An antibody Fv against a DivIVA domain-containing protein

The target was a DivIVA domain-containing protein from Acrocarpospora macrocephala, possibly a single domain of it: MGAKLFDVVLRGYSRHQVDALWARLEANEITSDELQEVALEVVMRGYDRHQVHAALLDEIKRLKERSEG

The starting binder was an antibody Fv: VH: QVQLQQPGAELVKPGASVKLSCKASGYIYDFNAMHWVKQRPGRGLEWIGRINTYYGLTAYNEKFKSKATLTVDKPSSTAYMALSSLTSADSAVYYCARFDSIGITKDGYWGQGTTLTVSS VL: QAVVTQESALTTSPGETVTLTCRSSTGAVTTRNYANWVQEKPDHLFTGLIGGTSNRVPGVPARFSGSLIGDKAALTITGGQTEDEAIYFCALRYKDHWVFGGGTKLTVL

Binder residues carry the prefix H: or L: for the heavy or light chain, target residues carry none, and numbering is sequential along each chain. All structures and effects on binding came from computation, not from experiment.

The site centred on an acidic helical stretch, D33 to E37, and the segment following it, V38 to V42. In the starting model, H:R50, L:R32 and L:R93 formed salt bridges with the acidic stretch, while CDR-H1 lay along the following segment and reached Y13 and R49. CDR-H2 met the helical face bearing H53, L57 and I60, and CDR-H3 reached Q17, L21 and R24. Each design was made from the best one so far, called the template.

The first design combined H:A33K, H:R50N, H:L57S and H:T105F. H:A33 had touched E37, H:R50 had bonded to Q36 and E37, H:L57 had rested on Q36, and H:T105 had hydrogen-bonded to the A39 backbone. Together the replacements pushed predicted binding sharply downward. No reliable model of the complex emerged, so the cause could not be located.

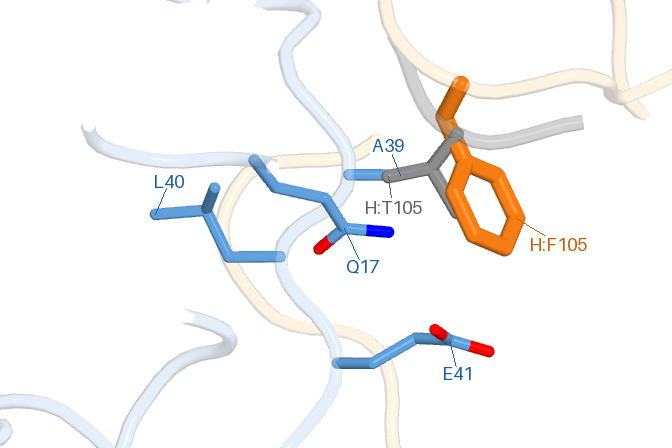
H:T105F beside Q17, A39, L40 and E41, with the old side chain gray, the new one orange and target residues blue. Throughout, dashed lines are the polar contacts of just the one model drawn; a bond that most other predictions lack is treated as absent in the text.

H:T105Y alone replaced the threonine that lay against A39 and bonded to its backbone. The predicted affinity roughly equalled that of the template, which was retained. The tyrosine leaned on Q17 instead, and H:I104 gained contact with A20, so new packing may have offset the lost hydrogen bond.

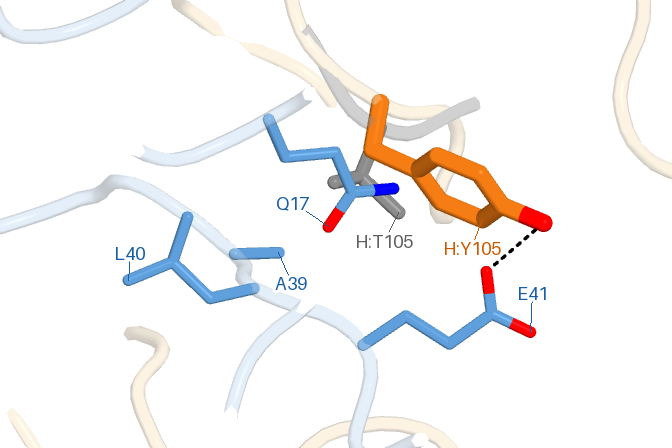
H:T105Y with target residues Q17, A39, L40 and E41.

H:N32Y put an aromatic ring where asparagine had touched A39. Affinity was estimated to be higher than the template's, and this design became the template. The tyrosine still lay on A39, while H:F31 gained contact with Y13, and H:I104 with A20 and V38. The larger side chain probably covered the small alanine better and helped settle the neighbouring loops.

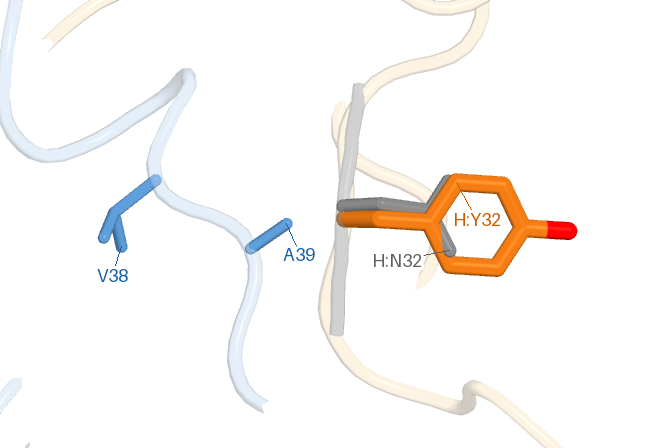
H:N32Y with target residues V38 and A39.

The next design joined H:R50H, H:D107F, L:R32Y and L:R93S. H:R50 and L:R93 had formed salt bridges with E37, and L:R32 with E34, whereas H:D107 had only grazed A39. Predicted affinity fell steeply relative to the template. The binder could not be placed with confidence, but stripping positive charge from opposite an acidic surface was a plausible cause.

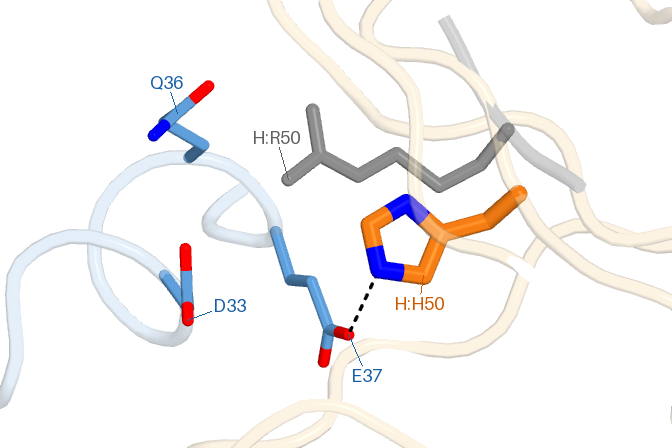
H:R50H with target residues D33, Q36 and E37.

H:D30T, H:R50P, H:Y54R and L:Y34F all altered polar contacts. H:D30 had bonded to Y13 and R49, H:R50 to Q36 and E37, H:Y54 to H53, and L:Y34 to R24 and E34. The set drove computed binding far downward. Without a dependable structure, neither the removal of bonding groups nor possible strain from proline could be singled out.

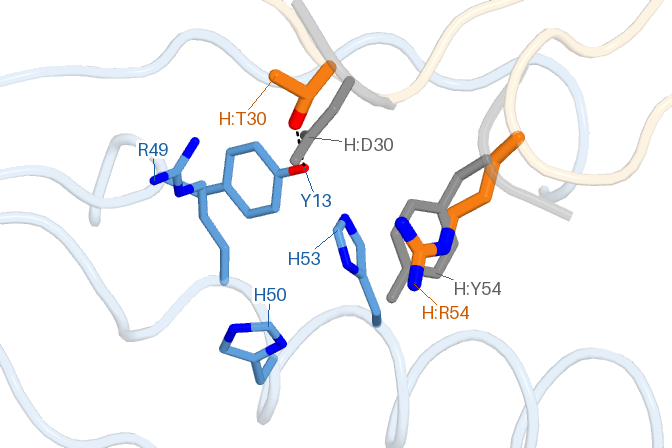
H:D30T and H:Y54R with target residues Y13, R49, H50 and H53.

Another design carried H:D30Y, H:A33G, H:R50K and H:I104K. The aspartate had bonded to Y13 and R49, the alanine and arginine had met E37, and the isoleucine had nestled among Q17, A20, L21 and V38. The expected affinity trailed the template's by a wide margin. H:K50 kept the E37 salt bridge but lacked arginine's hydrogen bond to Q36, and the other new residues made little steady contact. Backbone hydrogen bonds from H:F31 to L40 and from H:I102 to R24 also vanished, suggesting a general loosening.

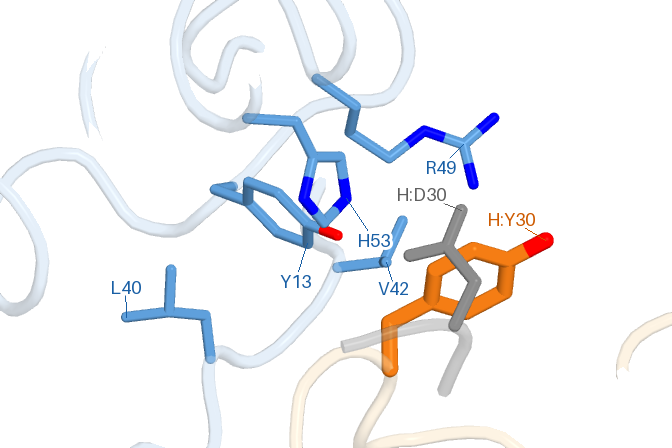
H:D30Y with target residues Y13, L40, V42 and R49.

H:T105S removed a methyl group from a threonine that, in this template, touched Q17, A39 and E41 and hydrogen-bonded to Q17 and the A39 backbone. Affinity was estimated to be close to the template's, and the replacement was not kept. Serine preserved only the interactions with A39, which implied that those with Q17 and E41 added little.

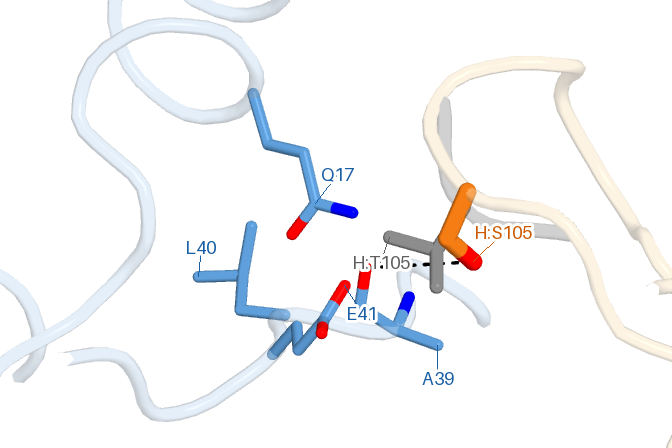
H:T105S with target residues Q17, A39, L40 and E41.

H:I28M, H:R50K, H:L57R and L:D96Q came together. H:I28 had brushed V42, H:R50 had bonded to Q36 and E37, H:L57 had touched Q36, and L:D96 had sat against the like-charged D33. Modelled affinity fell far below the template's. Lysine again held E37 without bonding to Q36, H:R57 came near the positive K64, and H:F31 lost its backbone bond to L40. These costs apparently outweighed any relief of repulsion at D33.

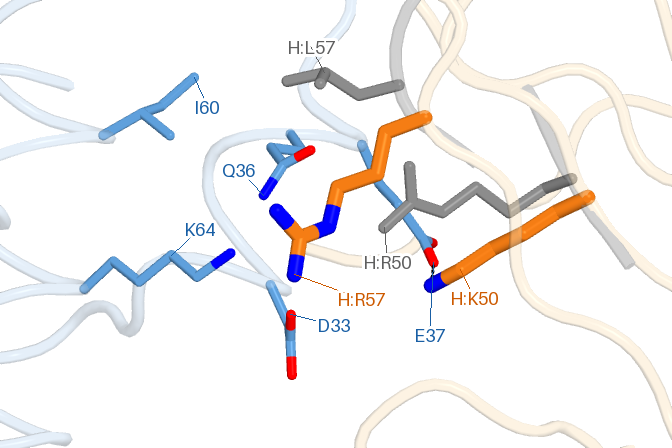
H:R50K and H:L57R with target residues D33, Q36, E37, I60 and K64.

H:D30E lengthened the acid that bonded to Y13 and paired with R49. In the prediction this moved binding essentially nowhere, and the template stood. Glutamate kept the salt bridge but not the Y13 hydrogen bond, while H:Y29 gained contact with A39 and L40. Either acid seemed able to serve R49.

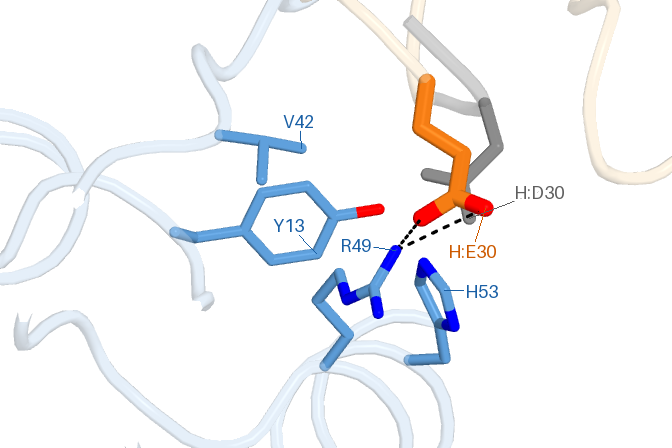
H:D30E with target residues Y13, V42, R49 and H53.

L:R32K exchanged the arginine that paired with E34 and bonded to the E29 backbone. The computed affinity about matched that of the template, which was left unchanged. Lysine reproduced both interactions, so this position appeared to have no special need for a guanidinium group.

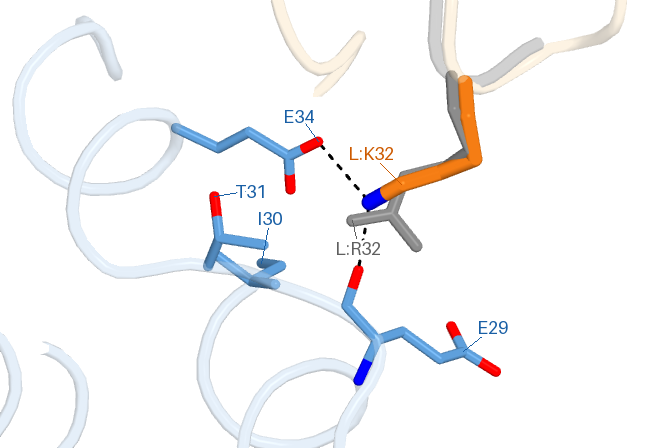
L:R32K with target residues E29, I30, T31 and E34.

The following design combined H:Y29Q, H:Y32L, H:R50K and L:R93Y. The tyrosines had rested on E41 and A39 respectively, and both arginines had paired with E37. Affinity was estimated to be far lower than the template's. H:Q29 and H:L32 kept their predecessors' partners, but H:K50 lacked the Q36 bond, L:Y93 touched E34 and E37 without a salt bridge, and L:W98 lost its hydrogen bond to E37. Erosion of the polar network around E37 was a likely contributor.

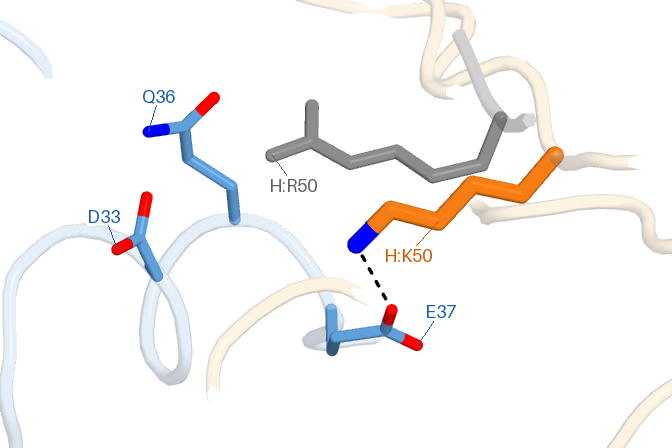
H:R50K with target residues D33, Q36 and E37.

H:Y55F removed the hydroxyl from a tyrosine that bonded to the backbone of H53 and L57 and lay on L57 and I60. Predicted affinity rose, and the design became the template. Phenylalanine kept the packing, H:L57 reached I60, and H:R50 gained a salt bridge with D33, although some contacts elsewhere were lost, including the bond from H:D30 to Y13. This largely nonpolar patch probably suited a plain ring, since burying a hydroxyl can cost more than its hydrogen bonds repay.

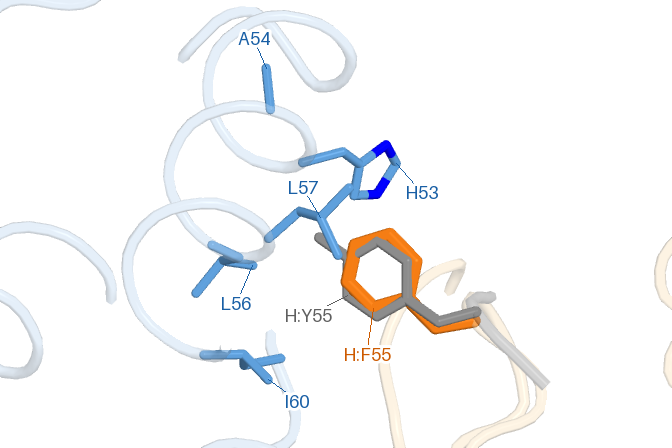
H:Y55F with target residues H53, L56, L57 and I60.

H:I28L, H:Y29S, H:F31Y and L:D96N were then made together. H:I28 had paired backbones with V42, H:Y29 had spread over A39 to E41, H:F31 had touched V38 and L56 while pairing backbones with L40, and L:D96 had faced D33. The set pushed predicted binding upward, and all four replacements entered the template. Both backbone pairings survived, and H:S29 bonded to the L40 backbone. H:Y31 added packing against Y13 and L40 and a hydrogen bond to the L35 backbone, while L:N96 touched D33 without repulsion. A better anchored CDR-H1 and the removal of a like charge could both have helped, but no replacement was tested alone.

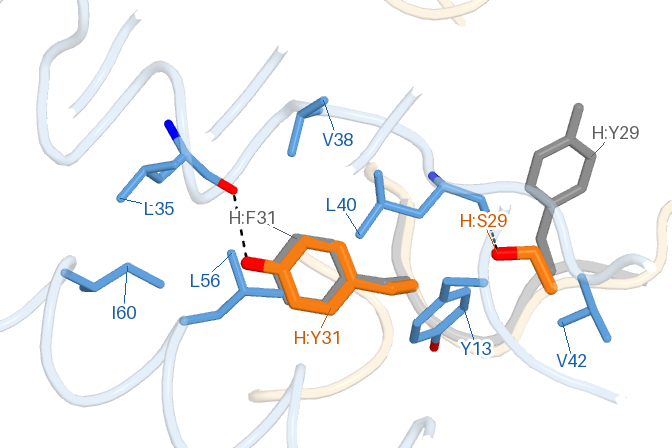
H:F31Y and H:Y29S with target residues Y13, L35, V38, L40 and L56.

The next design carried H:S29T, H:Y31N, L:R32I and L:W98S. The serine had bonded to L40, the tyrosine had sat among Y13, V38, L40 and L56, the arginine had paired with E34, and the tryptophan had bonded to E37. The predicted affinity trailed that of the template. H:T29 bonded to Y13 instead, H:N31 touched only H53, and the new light-chain residues made little or no contact. Lost aromatic packing and lost bonds to the glutamates probably shared the blame.

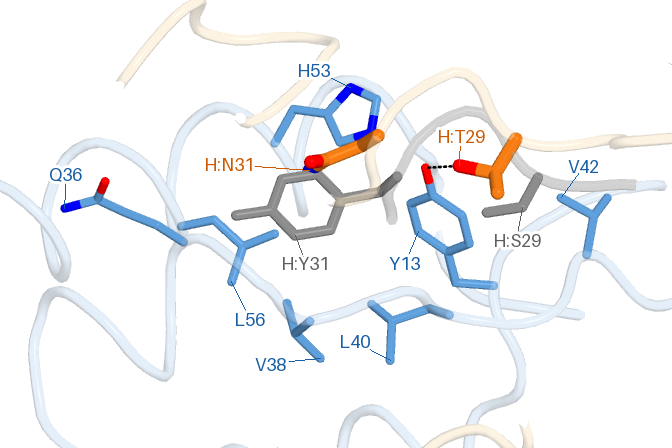
H:Y31N and H:S29T with target residues Y13, V38, L40, H53 and L56.

H:L28K replaced a leucine that lay against V42 and paired with its backbone. Affinity was estimated to be near the template's, and leucine was retained. Lysine gave up the packing and approached the like-charged R11, yet kept the backbone bond, suggesting that the main chain mattered more here than the side chain.

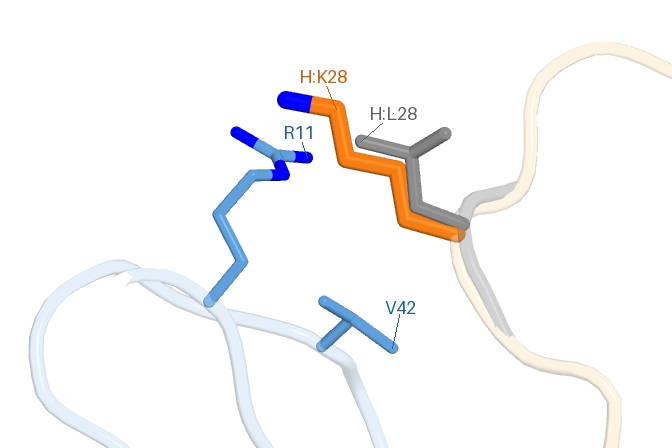
H:L28K with target residues R11 and V42.

H:H35K changed a histidine that scarcely reached E37. Computed affinity stayed about level, and the template was kept. The lysine formed a salt bridge with E37, while H:N52 lost its packing against Q36. With H:R50 and L:R93 already paired to that glutamate, another positive charge may have earned no more than it cost to desolvate.

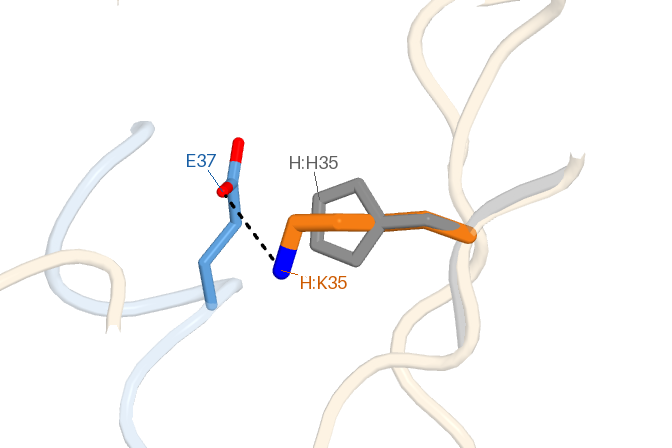
H:H35K with target residue E37.

H:S29Y, H:Y31D, H:F55I and H:S101K formed another design. H:S29 had bonded to L40, H:Y31 had filled the space by V38 and L56, H:F55 had covered H53, L57 and I60, and H:S101 had bonded to E37. The combination sent predicted binding steeply downward. H:Y29 made only glancing contact, H:D31 met Y13 and H53 but left the aliphatic residues, H:I55 reached only L57, and H:K101 touched E37 without bonding to it. Reduced hydrophobic coverage and lost hydrogen bonds were the likely reasons.

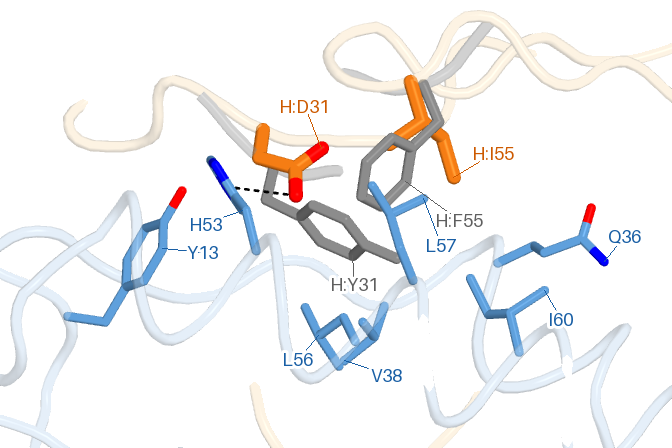
H:Y31D and H:F55I with target residues Y13, V38, H53, L56, L57 and I60.

A further design joined H:R50F, H:R98F, H:S101G and L:R32E. H:R50 had bonded to D33, Q36 and E37, H:R98 had skimmed A39, H:S101 had bonded to E37, and L:R32 had paired with E34. Expected affinity fell greatly relative to the template. H:F50 merely rested on E37, the other new residues held no lasting contact, and H:L28 lost its backbone bond to V42. The acidic stretch had presumably been left with too little complementary charge.

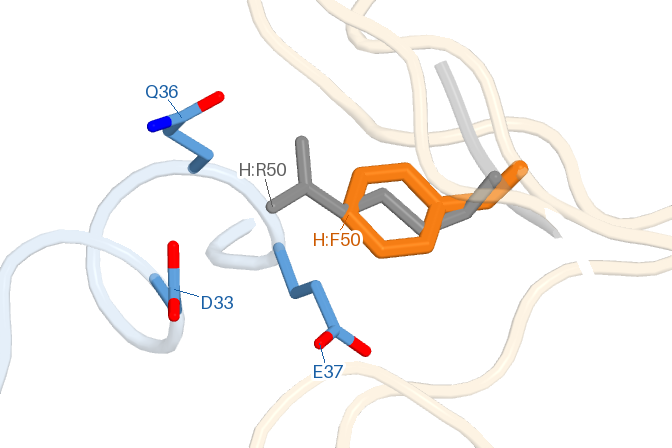
H:R50F with target residues D33, Q36 and E37.

The best design overall carried H:I28L, H:Y29S, H:F31Y, H:N32Y, H:Y55F and L:D96N. Its interface was modelled with confidence, and its predicted binding was far better than that of the start.

Its sequence was: VH: QVQLQQPGAELVKPGASVKLSCKASGYLSDYYAMHWVKQRPGRGLEWIGRINTYFGLTAYNEKFKSKATLTVDKPSSTAYMALSSLTSADSAVYYCARFDSIGITKDGYWGQGTTLTVSS VL: QAVVTQESALTTSPGETVTLTCRSSTGAVTTRNYANWVQEKPDHLFTGLIGGTSNRVPGVPARFSGSLIGDKAALTITGGQTEDEAIYFCALRYKNHWVFGGGTKLTVL

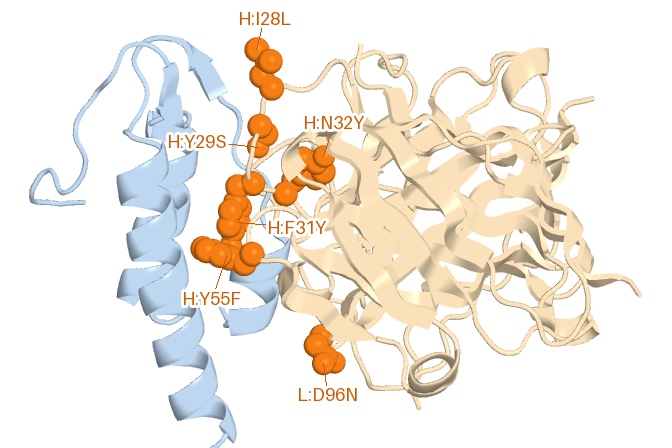
The whole final complex, with the target pale blue, the binder pale orange and side chains that differ from the start as orange spheres.

The predictions favored a binder that met the acidic stretch with positive charge and hydrogen-bond donors: arginine at H:50 and L:93, arginine or lysine at L:32, and H:S101 and L:W98 around E37. Every design that replaced H:R50, even with lysine, fared far worse, although each carried other replacements too. An extra positive charge at H:35 brought no clear gain.

On the nonpolar surfaces they favored aromatic rings, namely tyrosine at H:32 over A39 and phenylalanine at H:55 against L57 and I60, each supported by a single replacement. Tyrosine at H:31 among Y13, V38, L40 and L56, serine at H:29 and a neutral amide at L:96 were favored only as part of a group. The best model also kept CDR-H1 paired with the backbone of L40 and V42, an acid at H:30 facing R49, and isoleucine at H:104 against L21, while H:28 and H:105 tolerated some variety. The changes to avoid, as far as combined replacements could show, were small polar or charged residues at H:31 and the removal of positive charge opposite E34 and E37.